# Antibody variants against a phage envelope protein

The target is a phage envelope protein from Bacteroidota: MFTLEQINEAHGKVKTGAGFPYFIKVIKALGVMRYEAYIKDGHIDYYGIHNHIVKASATYEPLVIANNVKKEKFKTELLAHQQGKTDFLTFIKMCAQVGIDKWVICMDKMTCTYYDQAGNEILVEDIPPV

The starting antibody Fv, numbered sequentially along each chain: VH: QVQLVQSGAEVKKPGASVKVSCKAFGYTFTKYLIHWVRQAPGQGLEWVGWIYPGDGDTNYAQKFQGRVTMTRDTSISTAYMELSRLRSDDTAVYYCARLDLQPQTLSIWGQGTMVTVSS VL: DIQMTQSPSSVSASVGDRVTIACRASESIQKGLNWYQQRPGKAPQLLIQAASNLESGVPSRFSGSGSGTDFTLTINSLQPEDFATYYCQQNFEGPVTFGGGTKLEIK

Here is the predicted structure of the unmutated complex.
């Protein structure tokens, strides 16, 4: 069963290996099937087989998630972040403002899916293979 | 080999403008931000701003707003920083640096361009 | 803006010594800290990213540690080529900010 310490070690190696797709490869090999990263406070739930769950604590003061989803604005802001125009916290605050509750990484599909607070699927992106 | 090559040293008088170039080699110029960072003699590093060559979008430090203009020419993979209404405290080495992603780091730097502003 | 404070501003040490340089952020930046080395007359070079991860080609005598607000760069067994100024830089929240630098002088 994977532990939070193993996941944190993988985070530390991300830059040496090739960024986010490499991190996903490493934690998939640890047995992570999916994880959910929450915009409200940055906590992350990692899921394995038979409902094994490892929880990473909140990392910033809670944000208010907007009730109305601004899907087109979110797509614009996501692209800007992927281009490097925004740092992490700026991106997270914008996600809250446009109504994004969490993103979910699914290891067997190799996708990143963004959800609103009601659980509606707002956007799905493919994670490139390594 | 990934590298950034900057234009040569400049000597300017107060009130003039300077335009420093930064030519990119060995990677897709339009996909990575170029940051500009300056360093006055004997001083630390000071962020000036960035340009995204893919669309020309820019972001300037508040201190430079109204005096700095960043542009690019994608046909020759070159970024530019122009600083106007120069004064003696603008004397510095000006660096361009590419922002790598995940994690965001400035790992590729130009050699620097010395700009001297003197009467 | 997140302010980065380095200490000491300068240090003199001998070849073979162990040197530690501190960097403090004005608010938590988690592990969003990079270390740069700048040799005289040269551009800065990335040494360490995400507080502790060595850039490719950086000698193992360099190490970084810390999380939150307090960070250190350590050089074990100082070498003559380590004469340089060292800068911390946060990439956690815009705008990008640098520490004031620590000049390392070798006796």
């Amino acid at each position: 069963m994977f532990t939070l310490e193993q996941i944190n070690e993988a985070h530390g190696k991300v830059k040496t290996g090739a960024g986010f797709p490499y991190f996903i490869k490493v934690i998939k090999a640890l047995g992570v099937m999916r994880y959910e990263a929450y915009i409200k406070d940055g906590h992350i739930d990692y899921y394995g087989i038979h409902n094994h769950i490892v929880k990473a604590s909140a990392t910033y003061e809670p944000l208010v998630i907007a009730n109305n989803v601004k899907k087109e604005k979110f797509k614009t802001e996501l692209l800007a972040h992927q281009q490097g125009k925004t740092d992490f916290l700026t991106f997270i605050k914008m996600c809250a403002q446009v109504g994004i509750d969490k993103w979910v990484i699914c290891m067997d599909k190799m996708t990143c899916t963004y959800y609103d607070q009601a659980g509606n699927e707002i956007l799905v992106e493919d994670i490139p293979p390594v | 080999q990934v590298q950034l090559v900057q234009s040569g040293a400049e000597v300017k008088k107060p009130g003039a403008s300077v335009k420093v170039s930064c030519k990119a080699f060995g990677y897709t110029f339009t996909k990575y931000l170029i940051h500009w960072v300056r360093q006055a003699p004997g001083q630390g590093l000071e962020w000036v701003g960035w340009i995204y060559p893919g669309d020309g979008d820019t972001n300037y430090a508040q201190k430079f707003q109204g005096r700095v203009t960043m542009t690019r020419d994608t046909s020759i993979s070159t970024a530019y920083m122009e600083l106007s209404r120069l004064r003696s405290d603008d004397t510095a080495v000006y660096y361009c640096a590419r922002l790598d992603l995940q994690p965001q780091t400035l790992s590729i730097w130009g050699q620097g361009t010395m700009v001297t502003v003197s009467s | 803006d997140i302010q980065m404070t380095q200490s000491p501003s300068s240090v003199s040490a001998s070849v073979g010594d162990r040197v530690t340089i501190a960097c403090r952020a004005s608010e938590s930046i988690q592990k969003g800290l990079n270390w740069y080395q700048q040799r005289p007359g040269k551009a800065p070079q990335l040494l360490i990213q995400a507080a502790s991860n060595l850039e490719s080609g950086v000698p193992s005598r360099f190490s970084g540690s810390g999380s939150g607000t307090d960070f250190t760069l350590t050089i074990n067994s100082l070498q003559p080529e380590d004469f340089a100024t060292y800068y911390c830089q946060q990439n956690f929240e815009g705008p990008v900010t640098f520490g004031g630098g620590t000049k390392l002088e070798i006796k």

All structures and binding effects here are computational predictions, not experimental measurements.

## Round 1: VL Q30I

Problem: What does VL Q30I do in CDR-L1?

Solution: It is predicted to strengthen binding and becomes the baseline. Glutamine's hydrogen bonds to target T59 give way to isoleucine packing, and VL F92 gains a backbone hydrogen bond with target L89. Threonine's methyl group may suit a nonpolar neighbor.

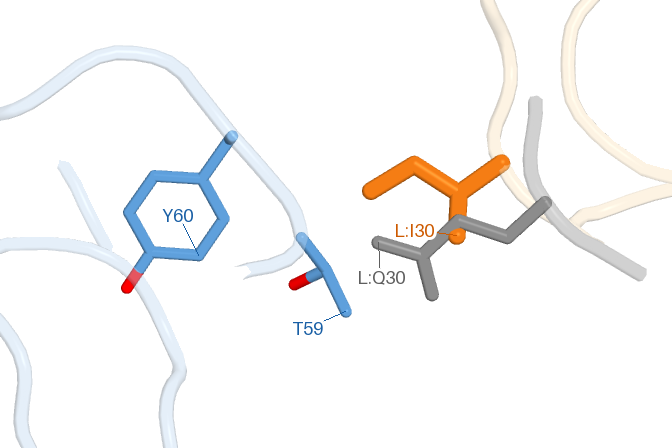
VL Q30I beside target T59 and Y60, with the old side chain gray, the new one orange and target residues blue. Dashes in these pictures mark polar contacts in a single prediction; the discussion ignores those that don't recur across predictions.

## Round 2: VH Y52F + VL G32F

Problem: How does VH Y52F + VL G32F fare?

Solution: Predicted affinity is higher, and both mutations are kept. VH 52 still rests against target Q83 and K85, while VL F32 reaches target F88, where glycine had no lasting contact. VL Q49 and E55 gain hydrogen bonds to target V14 and T16, respectively. The aromatic pairing may help, but neither mutation is tested alone.

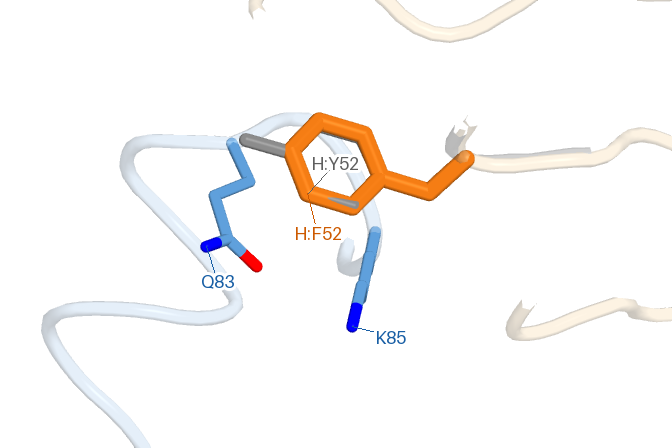
VH Y52F with target Q83 and K85.

## Round 3: VH L101Y + VL N53L

Problem: What follows from VH L101Y + VL N53L?

Solution: The variant is predicted to bind worse, so the baseline stands. Tyrosine only grazes target Q83, against which leucine packed. VL 53 loses its hydrogen bond to the target H11 backbone, which a leucine side chain cannot make. Hydrogen bonds from VH Q102 and VL Q49 also disappear.

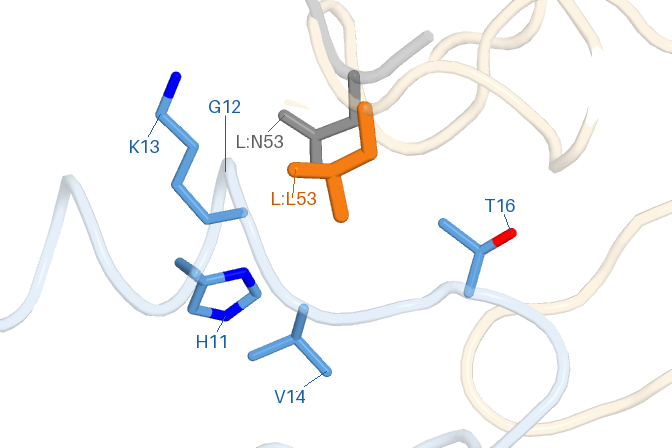
VL N53L near target H11, G12 and T16.

## Round 4: VL F32Y + VL F92Q

Problem: What is the effect of the more polar VL F32Y + VL F92Q?

Solution: Predicted affinity is far lower, and the pair is dropped. VL Y32 still meets target F88, but VL Q92 loses both that contact and the backbone bond with target L89. This hydrophobic patch may tolerate polar groups poorly.

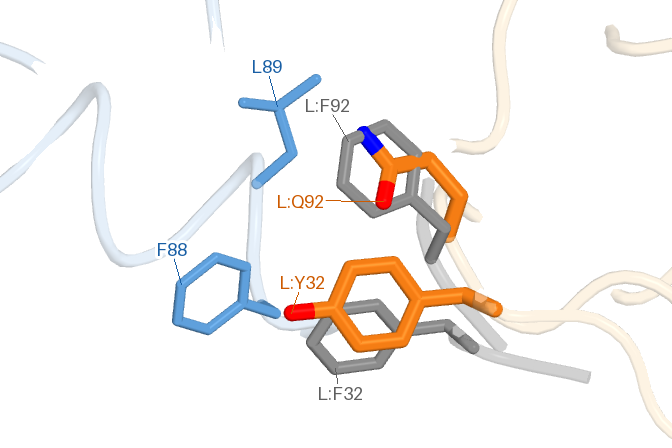
VL F32Y + VL F92Q beside target F88 and L89.

## Round 5: VH L101F + VL L54T

Problem: Does VH L101F + VL L54T shift the prediction?

Solution: Predicted affinity is about the same, leaving the baseline in place. VH F101 trades packing against target Q83 for a faint touch on target Q82. VL 54 bonds to target K15 through its own backbone, so threonine can preserve the link.

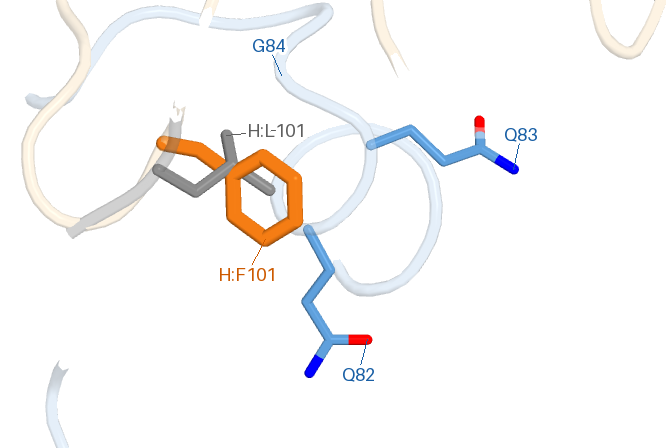
VH L101F with target Q82, Q83 and G84.

## Round 6: VL L54T + VL F92I

Problem: What about VL L54T + VL F92I?

Solution: This pair comes out ahead in the prediction and is carried forward. The backbone bonds to target K15 and L89 persist, and VL I92 lies against L89 while giving up target F88. The contacts do not explain the gain.

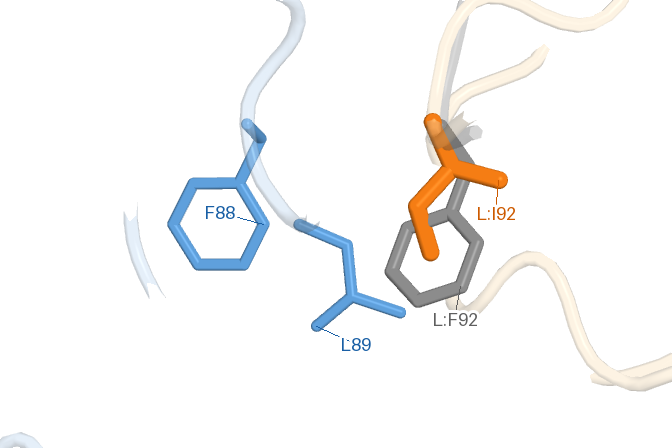
VL F92I beside target F88 and L89.

## Round 7: VH D55Y + VL F32Y

Problem: How do the tyrosines of VH D55Y + VL F32Y compare with the baseline?

Solution: They are expected to reduce affinity sharply and are discarded. VH 55 exchanges a salt bridge with target K85 for glancing contacts, while VL Y32 stays against target F88. The lost charge is a plausible cause, although VL F32Y also features in round 4's steep decline.

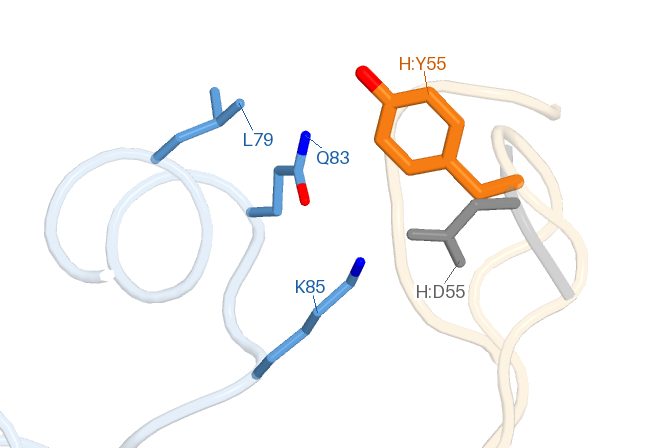
VH D55Y near target L79, Q83 and K85.

## Round 8: VL Q49Y

Problem: What does the framework mutation VL Q49Y do?

Solution: It is predicted to weaken binding and is not kept. Its hydrogen bond moves from the backbone of target V14 to that of G12. Target K15 gains partners, including the new ring and a salt bridge from VH D100, but loses its bond to VL T54. Target T16 loses VH D100 and VL E55. The losses apparently outweigh the gains.

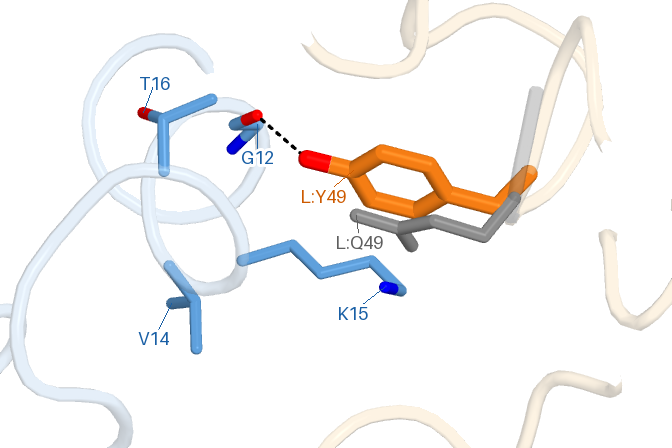
VL Q49Y among target G12, V14, K15 and T16.

## Round 9: VH W50E + VL T54Y

Problem: Where does VH W50E + VL T54Y rank?

Solution: It comes out far behind the baseline in the prediction. No reliable pose emerges, so the new contacts are unknown. Glutamate could in principle pair with target K85, but it removes the broad tryptophan ring that lay against this lysine.

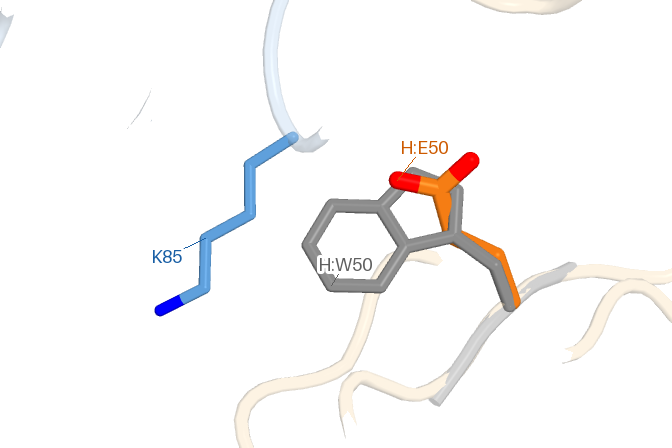
VH W50E by target K85, with the variant overlaid on the baseline pose.

## Round 10: VH D55W + VL T54E

Problem: What happens with VH D55W + VL T54E?

Solution: The variant is predicted to bind much worse and is set aside. Its placement is uncertain, though tryptophan cannot reproduce aspartate's salt bridge to target K85.

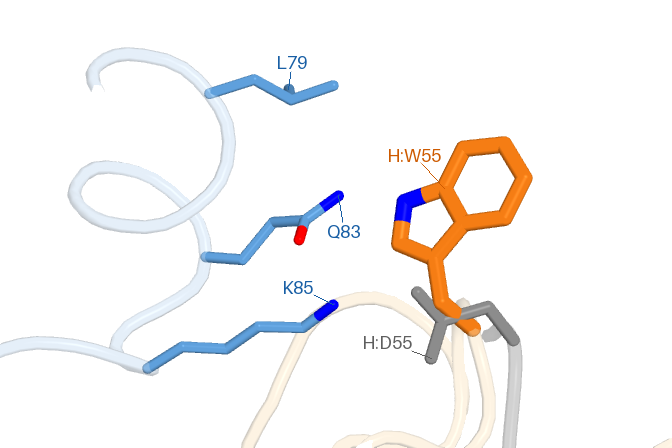
VH D55W near target L79, Q83 and K85, superimposed on the baseline pose.

## Round 11: VL T54E

Problem: What does VL T54E do alone?

Solution: Predicted affinity is essentially unchanged, and the baseline keeps threonine. The backbone bond to target K15 survives, with no salt bridge added. This points to VH D55W as the likely liability in round 10.

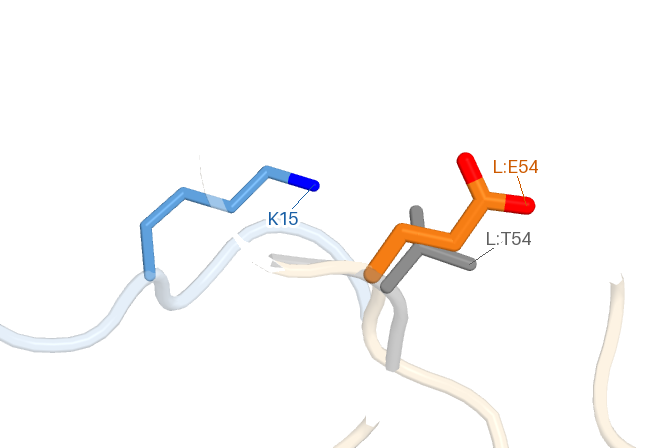
VL T54E beside target K15.

## Round 12: VH F52P + VL E93R

Problem: How does VH F52P + VL E93R perform?

Solution: It is predicted to weaken binding greatly, so neither mutation stays. VL R93 still touches target L89, but the charge reversal ends the salt bridge with target K93. VH P52 loses target Q83, and VH D57 loses its salt bridge to target K85, perhaps because proline reshapes CDR-H2.

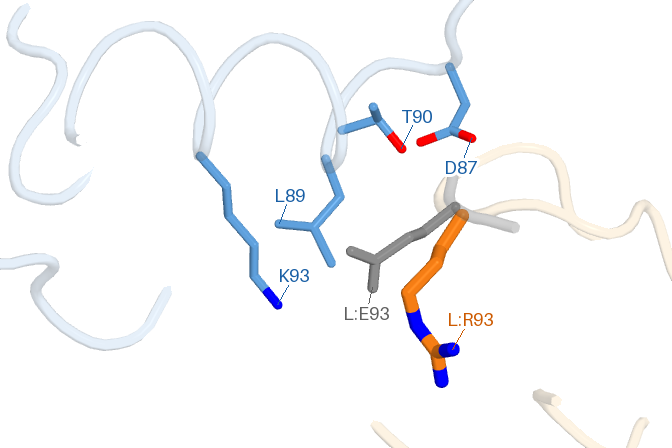
VL E93R with target D87, L89, T90 and K93.

## Round 13: VH Q104T + VL I92D

Problem: What comes of VH Q104T + VL I92D in the CDR3 loops?

Solution: Predicted affinity is far lower than the baseline's, and the complex cannot be modelled with confidence. Threonine may be too short for glutamine's hydrogen bond to the target T86 backbone, and aspartate would put a charge against hydrophobic target L89.

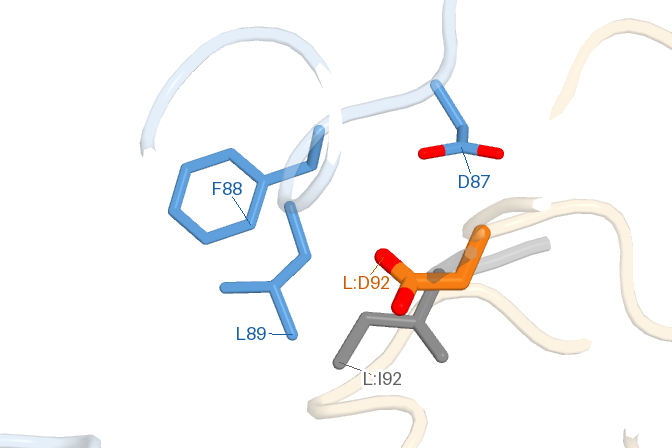
VL I92D near target D87, F88 and L89, placed on the baseline pose.

## Round 14: VH L99S + VH Q104Y

Problem: What does VH L99S + VH Q104Y do in CDR-H3?

Solution: The pair is expected to reduce affinity and is not adopted. The smaller serine loses leucine's contact with target G84, and tyrosine leans on target D87 instead of bonding to the target T86 backbone. New packing by VH P103 seems not to compensate.

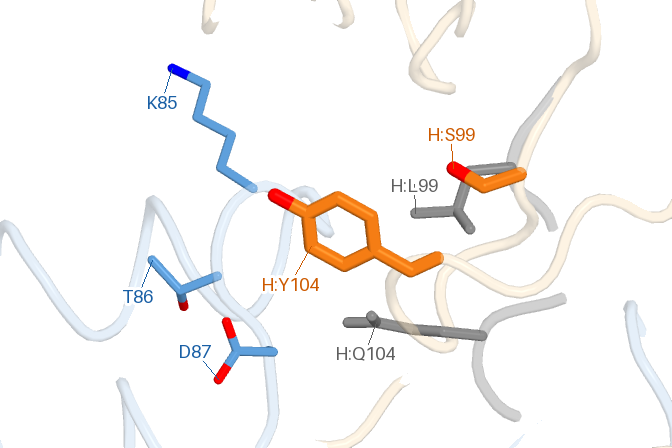
VH L99S + VH Q104Y by target K85, T86 and D87, with the old binder overlaid on the new pose.

## The best design and what the target favors

The round 6 design ranks highest and is predicted to bind far better than the start. It carries VH Y52F + VL Q30I + VL G32F + VL L54T + VL F92I.

Its sequence: VH: QVQLVQSGAEVKKPGASVKVSCKAFGYTFTKYLIHWVRQAPGQGLEWVGWIFPGDGDTNYAQKFQGRVTMTRDTSISTAYMELSRLRSDDTAVYYCARLDLQPQTLSIWGQGTMVTVSS VL: DIQMTQSPSSVSASVGDRVTIACRASESIIKFLNWYQQRPGKAPQLLIQAASNTESGVPSRFSGSGSGTDFTLTINSLQPEDFATYYCQQNIEGPVTFGGGTKLEIK

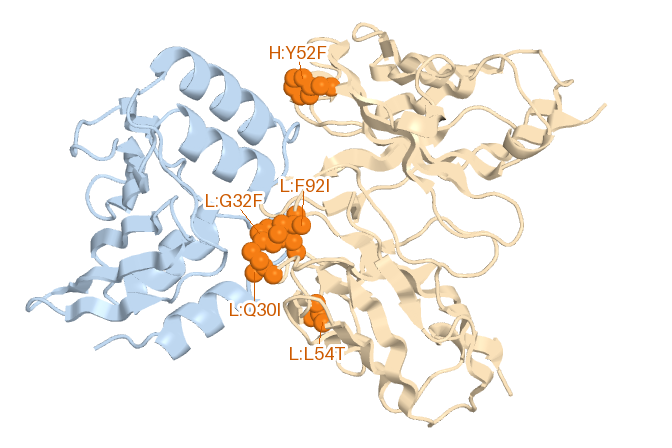
The final complex, with the target pale blue, the binder pale orange and side chains that differ from the start as orange spheres.

The predictions favor nonpolar side chains at VL 30, 32 and 92: isoleucine against target T59 and Y60, phenylalanine against target F88, and isoleucine against target L89. Around target K85, they favor aromatic VH W50 and F52 together with acidic VH D55 and D57. VL E93 likewise supplies an acid for target K93.

They also favor keeping VH L99 against target G84, and amides at VL Q49, VL N53 and VH Q104 for bonds to the target backbone. VL 54 bonds through its own backbone and tolerates leucine, threonine or glutamate.

The changes to avoid, inferred mostly from paired mutations, are breaking the salt bridges, adding polarity beside target F88 and L89, and replacing those amides.